Student: What surface does this minibinder cover on its target, ribonuclease H from Alphaproteobacteria? Here are the sequences.

Target: MEEYVIYTDGACLGNPGPGGWAAVIIQRGTNEKIISGREADSTNNKMELLAVIKALESFEQKGKRVTVYTDSTYVYKGITAWIESWMKNKWRNSSGGAVKNKEMWVRLHGIAAAHTVRWLWVKAHNGDHYNEIVDRVARKEAASFTNCEPE

Starting binder: SKKELKKELKELLVELERLEDELQEIQMEYFKKQDDPDGGDGPPDPELEKKFYETFDQIRRVMFEIMALKKELQ

Tutor: The site spans strands around target Y69 and R118 to V122, a helical patch at Y76 and K77, and the stretch from K123 to Y130. All structures and binding effects here are computed predictions, not measurements. The starting binder, our first parent sequence, has no reliably modelled position on the target.

Student: What does the mutation L23K do in the binder's first helix?

Tutor: The modelled interaction gets weaker. Lysine puts a charge in place of a hydrophobic side chain, but neither version docks reliably, so contacts cannot explain the difference.

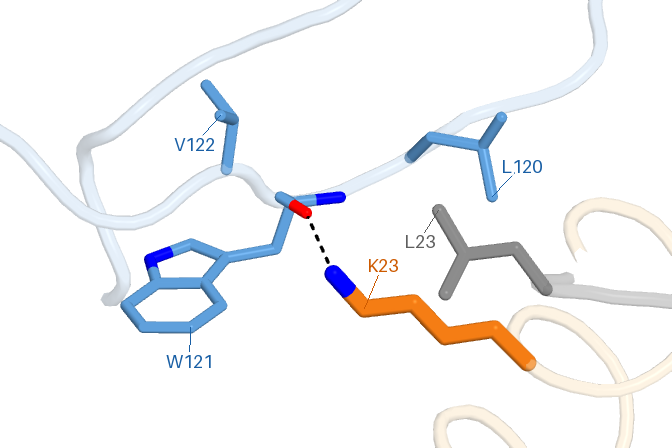
L23K near target L120, W121 and V122, with the old side chain gray, the new one orange and target residues blue. Dashes in these pictures mark polar contacts in a single prediction; the description keeps to bonds found in a majority of the models.

Student: What about E17D, in the same helix?

Tutor: This is expected to be a stronger binder, and it becomes the parent sequence. A defined pose appears, with binder D17 forming salt bridges to target R65 and R118 and a backbone hydrogen bond to R118. Aspartate keeps the charge on a shorter arm, which may suit these arginines despite the nearby negative charge of target E3.

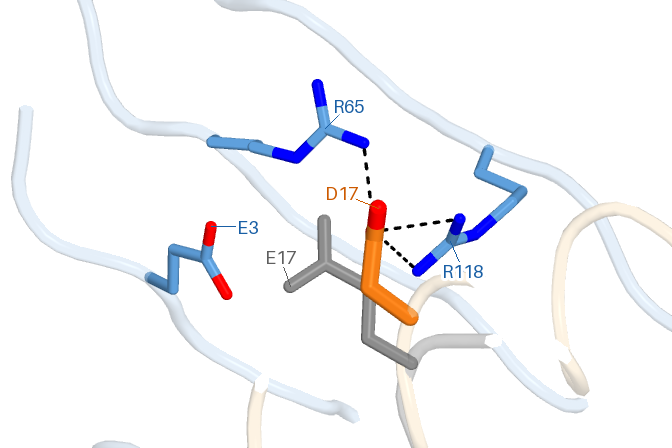
E17D with target E3, R65 and R118.

Student: And Q34A?

Tutor: The modelled interaction is essentially unchanged, so the parent sequence stays. Binder Q34 hydrogen-bonds to target K77 and rests against it, while alanine keeps only the packing. Binder M63 also gains contact with target Y7. The hydrogen bond appears dispensable.

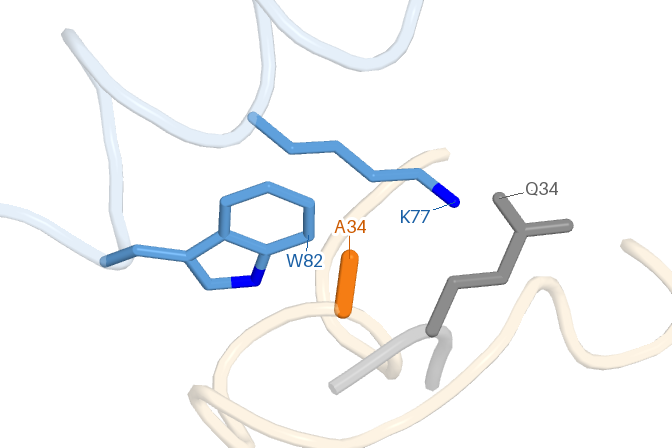
Q34A with target K77 and W82.

Student: What happens with E20Q and F64R together?

Tutor: The modelled interaction gets stronger, and both mutations are carried forward. Binder Q20 gives up glutamate's salt bridges to target R28 and R118, but still hydrogen-bonds to Y69 and lies against R118 and L120. Position 64, in the second helix, makes no lasting contact with either side chain. Elsewhere, binder R60 meets target D128 and binder K70 pairs with target E32, while binder L16 leaves R28. Neither mutation can take the credit alone.

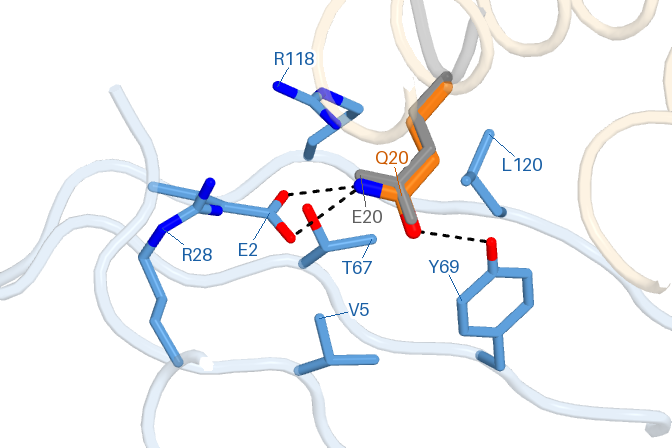
E20Q with target R28, Y69, R118 and L120.

Student: How does Q20D with I59W fare?

Tutor: It is expected to be a much weaker binder, with no dependable pose. Aspartate may be too short for the hydrogen bond that binder Q20 makes to target Y69. Tryptophan may crowd the second helix, where I59 only grazes Y69. Either could be responsible.

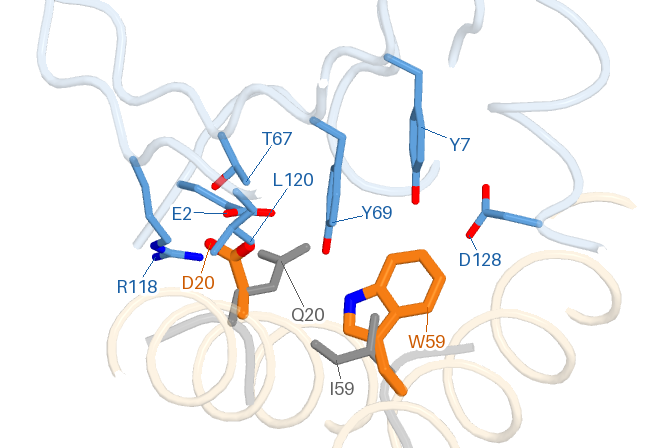
Q20D and I59W laid onto the parent sequence's pose, with target Y7, Y69, R118 and L120.

Student: Suppose we pair L13V with Q20F.

Tutor: The modelled interaction gets far weaker, and the binder no longer settles in one place. Binder L13 lies against target R28, which valine might not reach. Phenylalanine at 20 adds bulk and cannot make glutamine's hydrogen bond to target Y69. The two effects cannot be separated.

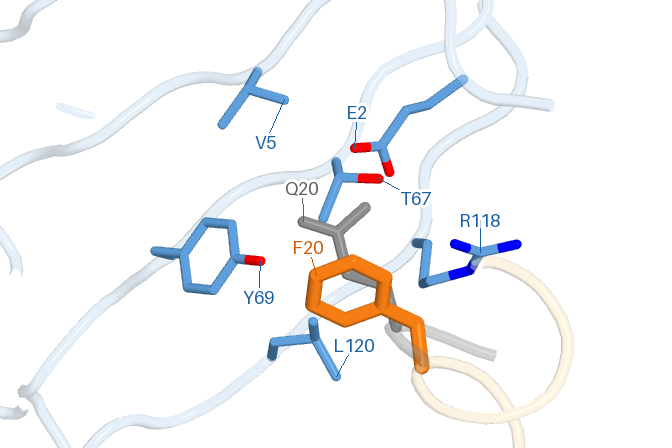
Q20F with target Y69, R118 and L120.

Student: What does M63L do in the second helix?

Tutor: It makes the modelled interaction weaker. Binder M63 nestles against target Y130, whereas leucine loses that contact and only brushes Y7. Both are hydrophobic, so fit against the Y130 ring probably matters more than greasiness.

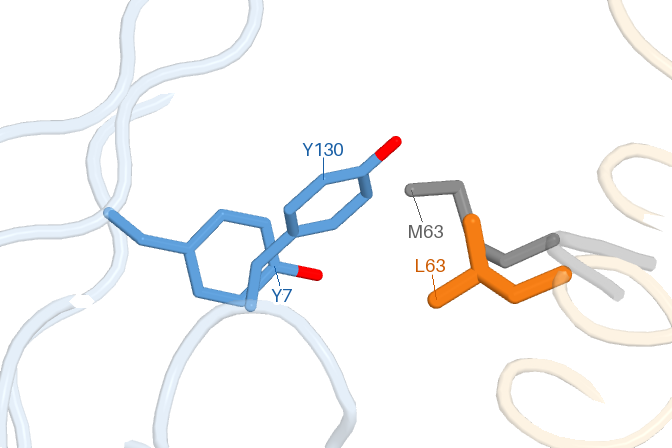
M63L with target Y7 and Y130.

Student: And L13Y with R60Y?

Tutor: Expect a weaker binder from this pair. Binder Y13 keeps the packing on target R28 and adds a hydrogen bond to the G29 backbone, and binder F31 gains target T73. However, binder R60 hydrogen-bonds to the backbone of target N126 and leans on D128, while tyrosine only skims G127, D128 and H129. That loss may outweigh the gains.

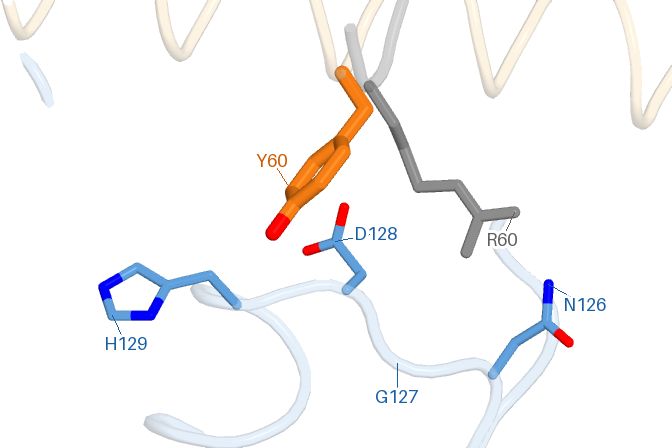
R60Y with target N126, G127, D128 and H129.

Student: What comes of L9H and F31Y?

Tutor: The modelled interaction becomes much weaker, and no reliable pose remains. Binder L9 has no regular partner on the target, but F31, in the first helix, sits against target Y76, K77 and W121. An added hydroxyl might fit poorly in that largely aromatic patch, although H9 could also disturb the binder's own helix.

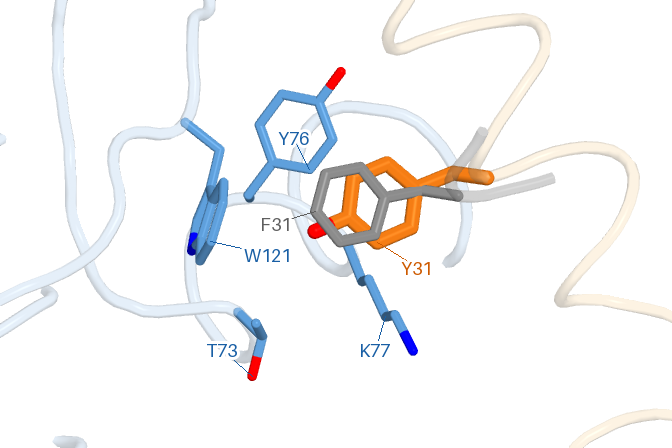
F31Y with target T73, Y76, K77 and W121.

Student: What about reversing a charge with K10E?

Tutor: The modelled interaction gets stronger, so E10 joins the parent sequence. Binder K10 has no persistent target contact, and glutamate only just reaches target M1, so direct contacts explain little. A negative charge may simply be more welcome near the target's arginines.

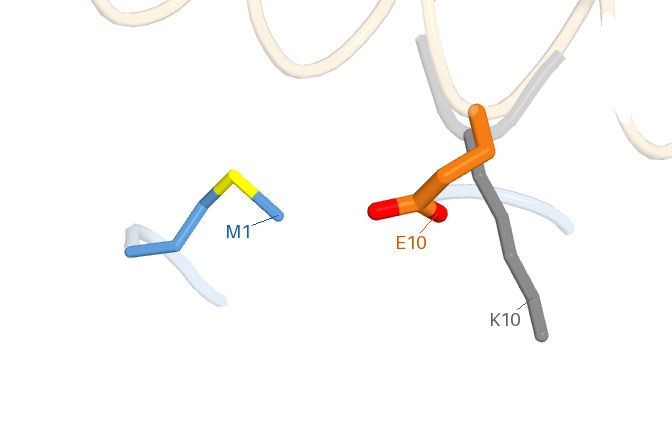
K10E with target M1.

Student: How do Y53L and R60L do in the second helix?

Tutor: Together they are expected to give a weaker binder. Binder Y53 rests on target K123, a contact leucine loses. L60 still touches target D128, but it has no side-chain donor for the hydrogen bond to the N126 backbone. Either loss could matter.

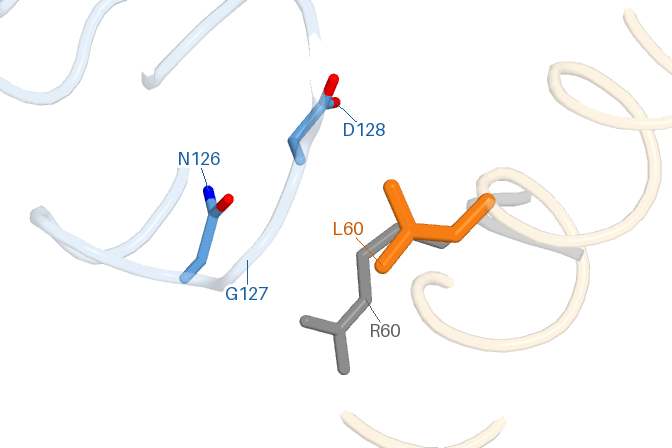
R60L with target N126, G127 and D128.

Student: And D17E combined with F31E?

Tutor: This is expected to be a far weaker binder, without a settled pose. Binder D17, which touches target M1 and pairs with R118, reverts to the glutamate of the starting design. F31E replaces the ring against target Y76, K77 and W121 with a charge that is costly to bury. Both are plausible causes.

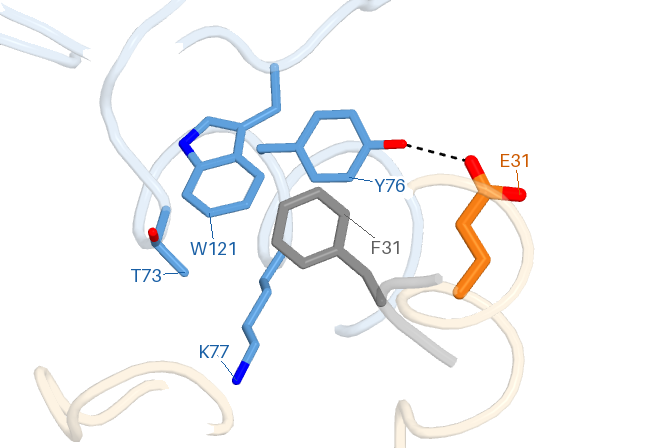
F31E with target T73, Y76, K77 and W121.

Student: What follows from Q20E with L23V?

Tutor: The modelled interaction weakens. Binder E20 regains salt bridges to target R28 and R118 and keeps the hydrogen bond to Y69, but loses glutamine's hydrogen bond to E2 and its packing on R118. Binder V23 still touches target L120, and binder F56 picks up Y69. Glutamine may suit a spot bordered by both charges, or valine may cover L120 less well. Extra salt bridges do not guarantee a gain.

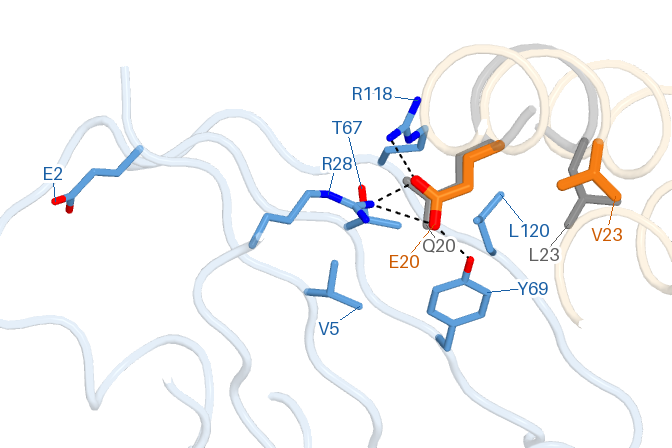
Q20E and L23V with target E2, R28, Y69, R118 and L120.

Student: What about D17S with L23I?

Tutor: A much weaker binder is expected. Binder S17 loses the M1 contact and offers target R118 a hydrogen bond in place of a salt bridge. Binder Q20 also gains a hydrogen bond to R118, and I23 stays against target L120. The missing charge is a likely cause, though isoleucine's branching may contribute.

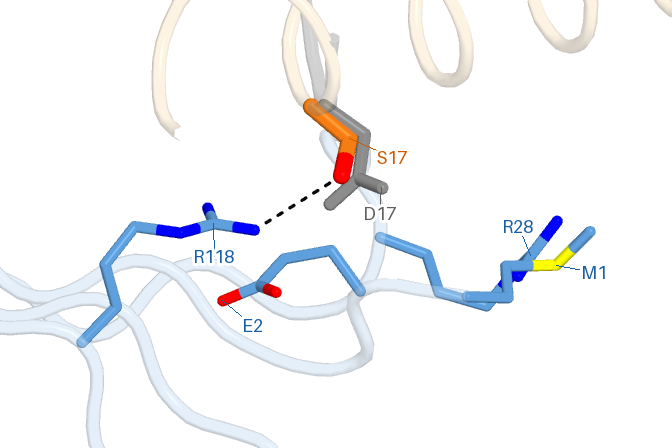
D17S with target M1, E2, R28 and R118.

Student: How does the second helix respond to F56Q and M63T?

Tutor: The modelled interaction gets stronger, and both mutations enter the parent sequence. Binder F56 lies on target V122, whereas glutamine hydrogen-bonds to the W121 backbone, a natural partner for an amide. T63 keeps the contact with target Y130. Binder R60 trades its N126 hydrogen bond for a salt bridge to D128 and packing on G127, and binder L13 gains target G29. The benefit belongs to the pair.

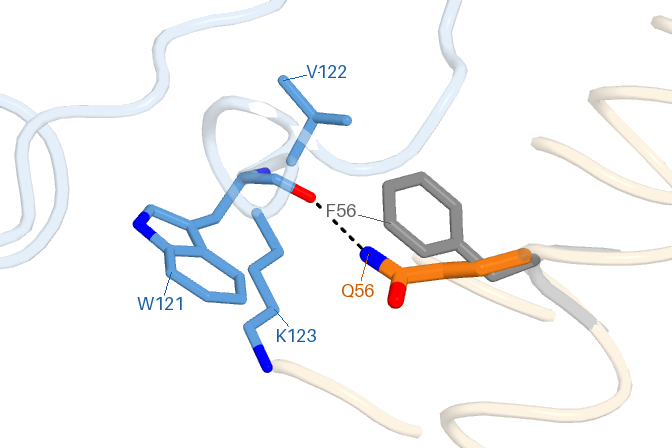
F56Q with target W121, V122 and K123.

Student: And M67L, further along that helix?

Tutor: The modelled interaction holds about level, and the parent sequence keeps methionine. Binder M67 touches target H129 and Y130, while leucine touches only H129. Reaching Y130 from this position seems optional.

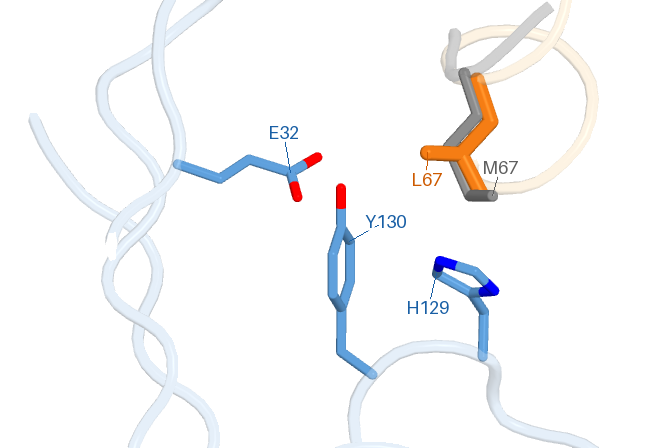
M67L with target E32, H129 and Y130.

Student: What does Q27E do in the first helix?

Tutor: It leaves the modelled interaction far weaker, with no trustworthy pose. Binder Q27 lies against target W121 and hydrogen-bonds to its backbone. Glutamate has nearly the same shape, but it is charged and cannot donate a side-chain hydrogen bond. That suggests this spot needs the neutral amide.

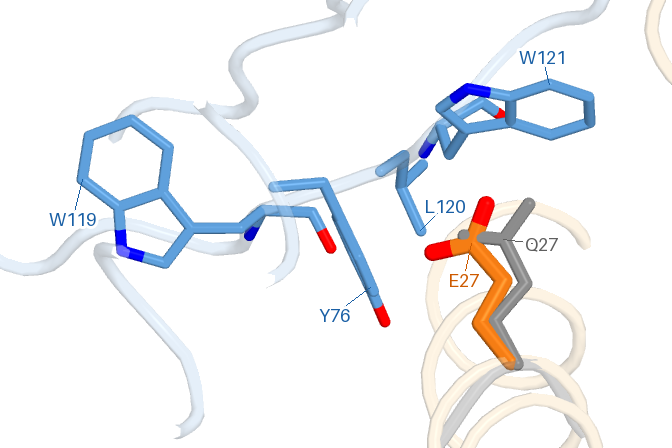
Q27E laid onto the parent sequence's pose, with target Y76, W119, L120 and W121.

Student: What about R60I?

Tutor: It is expected to be a weaker binder. Isoleucine still touches target G127 and D128 but cannot form the salt bridge. Binder Q56 loses its hydrogen bond to target W121 and shifts onto V122, binder Q20 stops packing on R118, and binder Y53 gains K123. Together with the tyrosine and leucine variants, this suggests the loop prefers arginine's charge and hydrogen bonding.

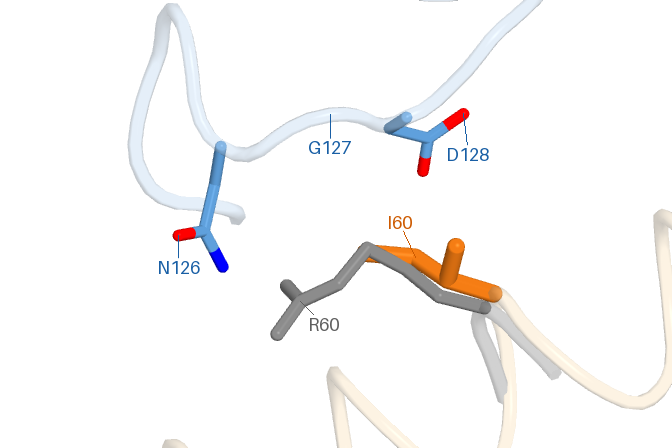
R60I with target N126, G127 and D128.

Student: Which design comes out best overall?

Tutor: The one carrying K10E, E17D, E20Q, F56Q, M63T and F64R. It has a confidently modelled interface and is expected to be a far stronger binder than the start.

Final binder: SKKELKKELEELLVELDRLQDELQEIQMEYFKKQDDPDGGDGPPDPELEKKFYETQDQIRRVTREIMALKKELQ

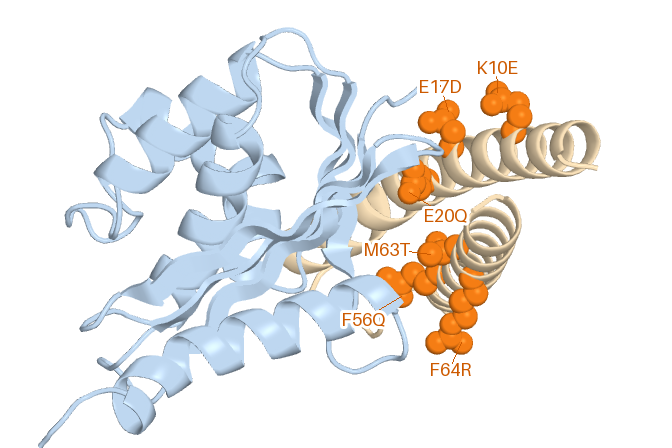
The final complex, with the target pale blue, the binder pale orange and side chains that differ from the start as orange spheres.

Student: So what does this target want from a binder?

Tutor: The predictions favor acidic side chains facing its arginines. In the final model, binder D17 and D21 pair with target R118, and E10 with R28. Along the strands they favor neutral amides, with binder Q20 bonding to target E2 and Y69, and Q27 and Q56 to the W121 backbone. Hydrophobic packing comes from binder L23 on target L120, F31 on Y76, K77 and W121, and F52 on W121, though L23 and F31 are only varied with other mutations in docked designs and F52 is untested.

On the second helix, they favor arginine at 60 for target D128 and a side chain at 63 that stays against Y130. Binder R64 bonds to the G127 backbone, and K70 pairs with target E32. Alanine at 34 and leucine at 67 are tolerated.

The clearest things to avoid are glutamate at 17 or 27, lysine at 10 or 23, leucine at 63 and a hydrophobic replacement at 60. Paired mutations also caution against removing the charge at 17, replacing glutamine at 20 or making position 31 more polar.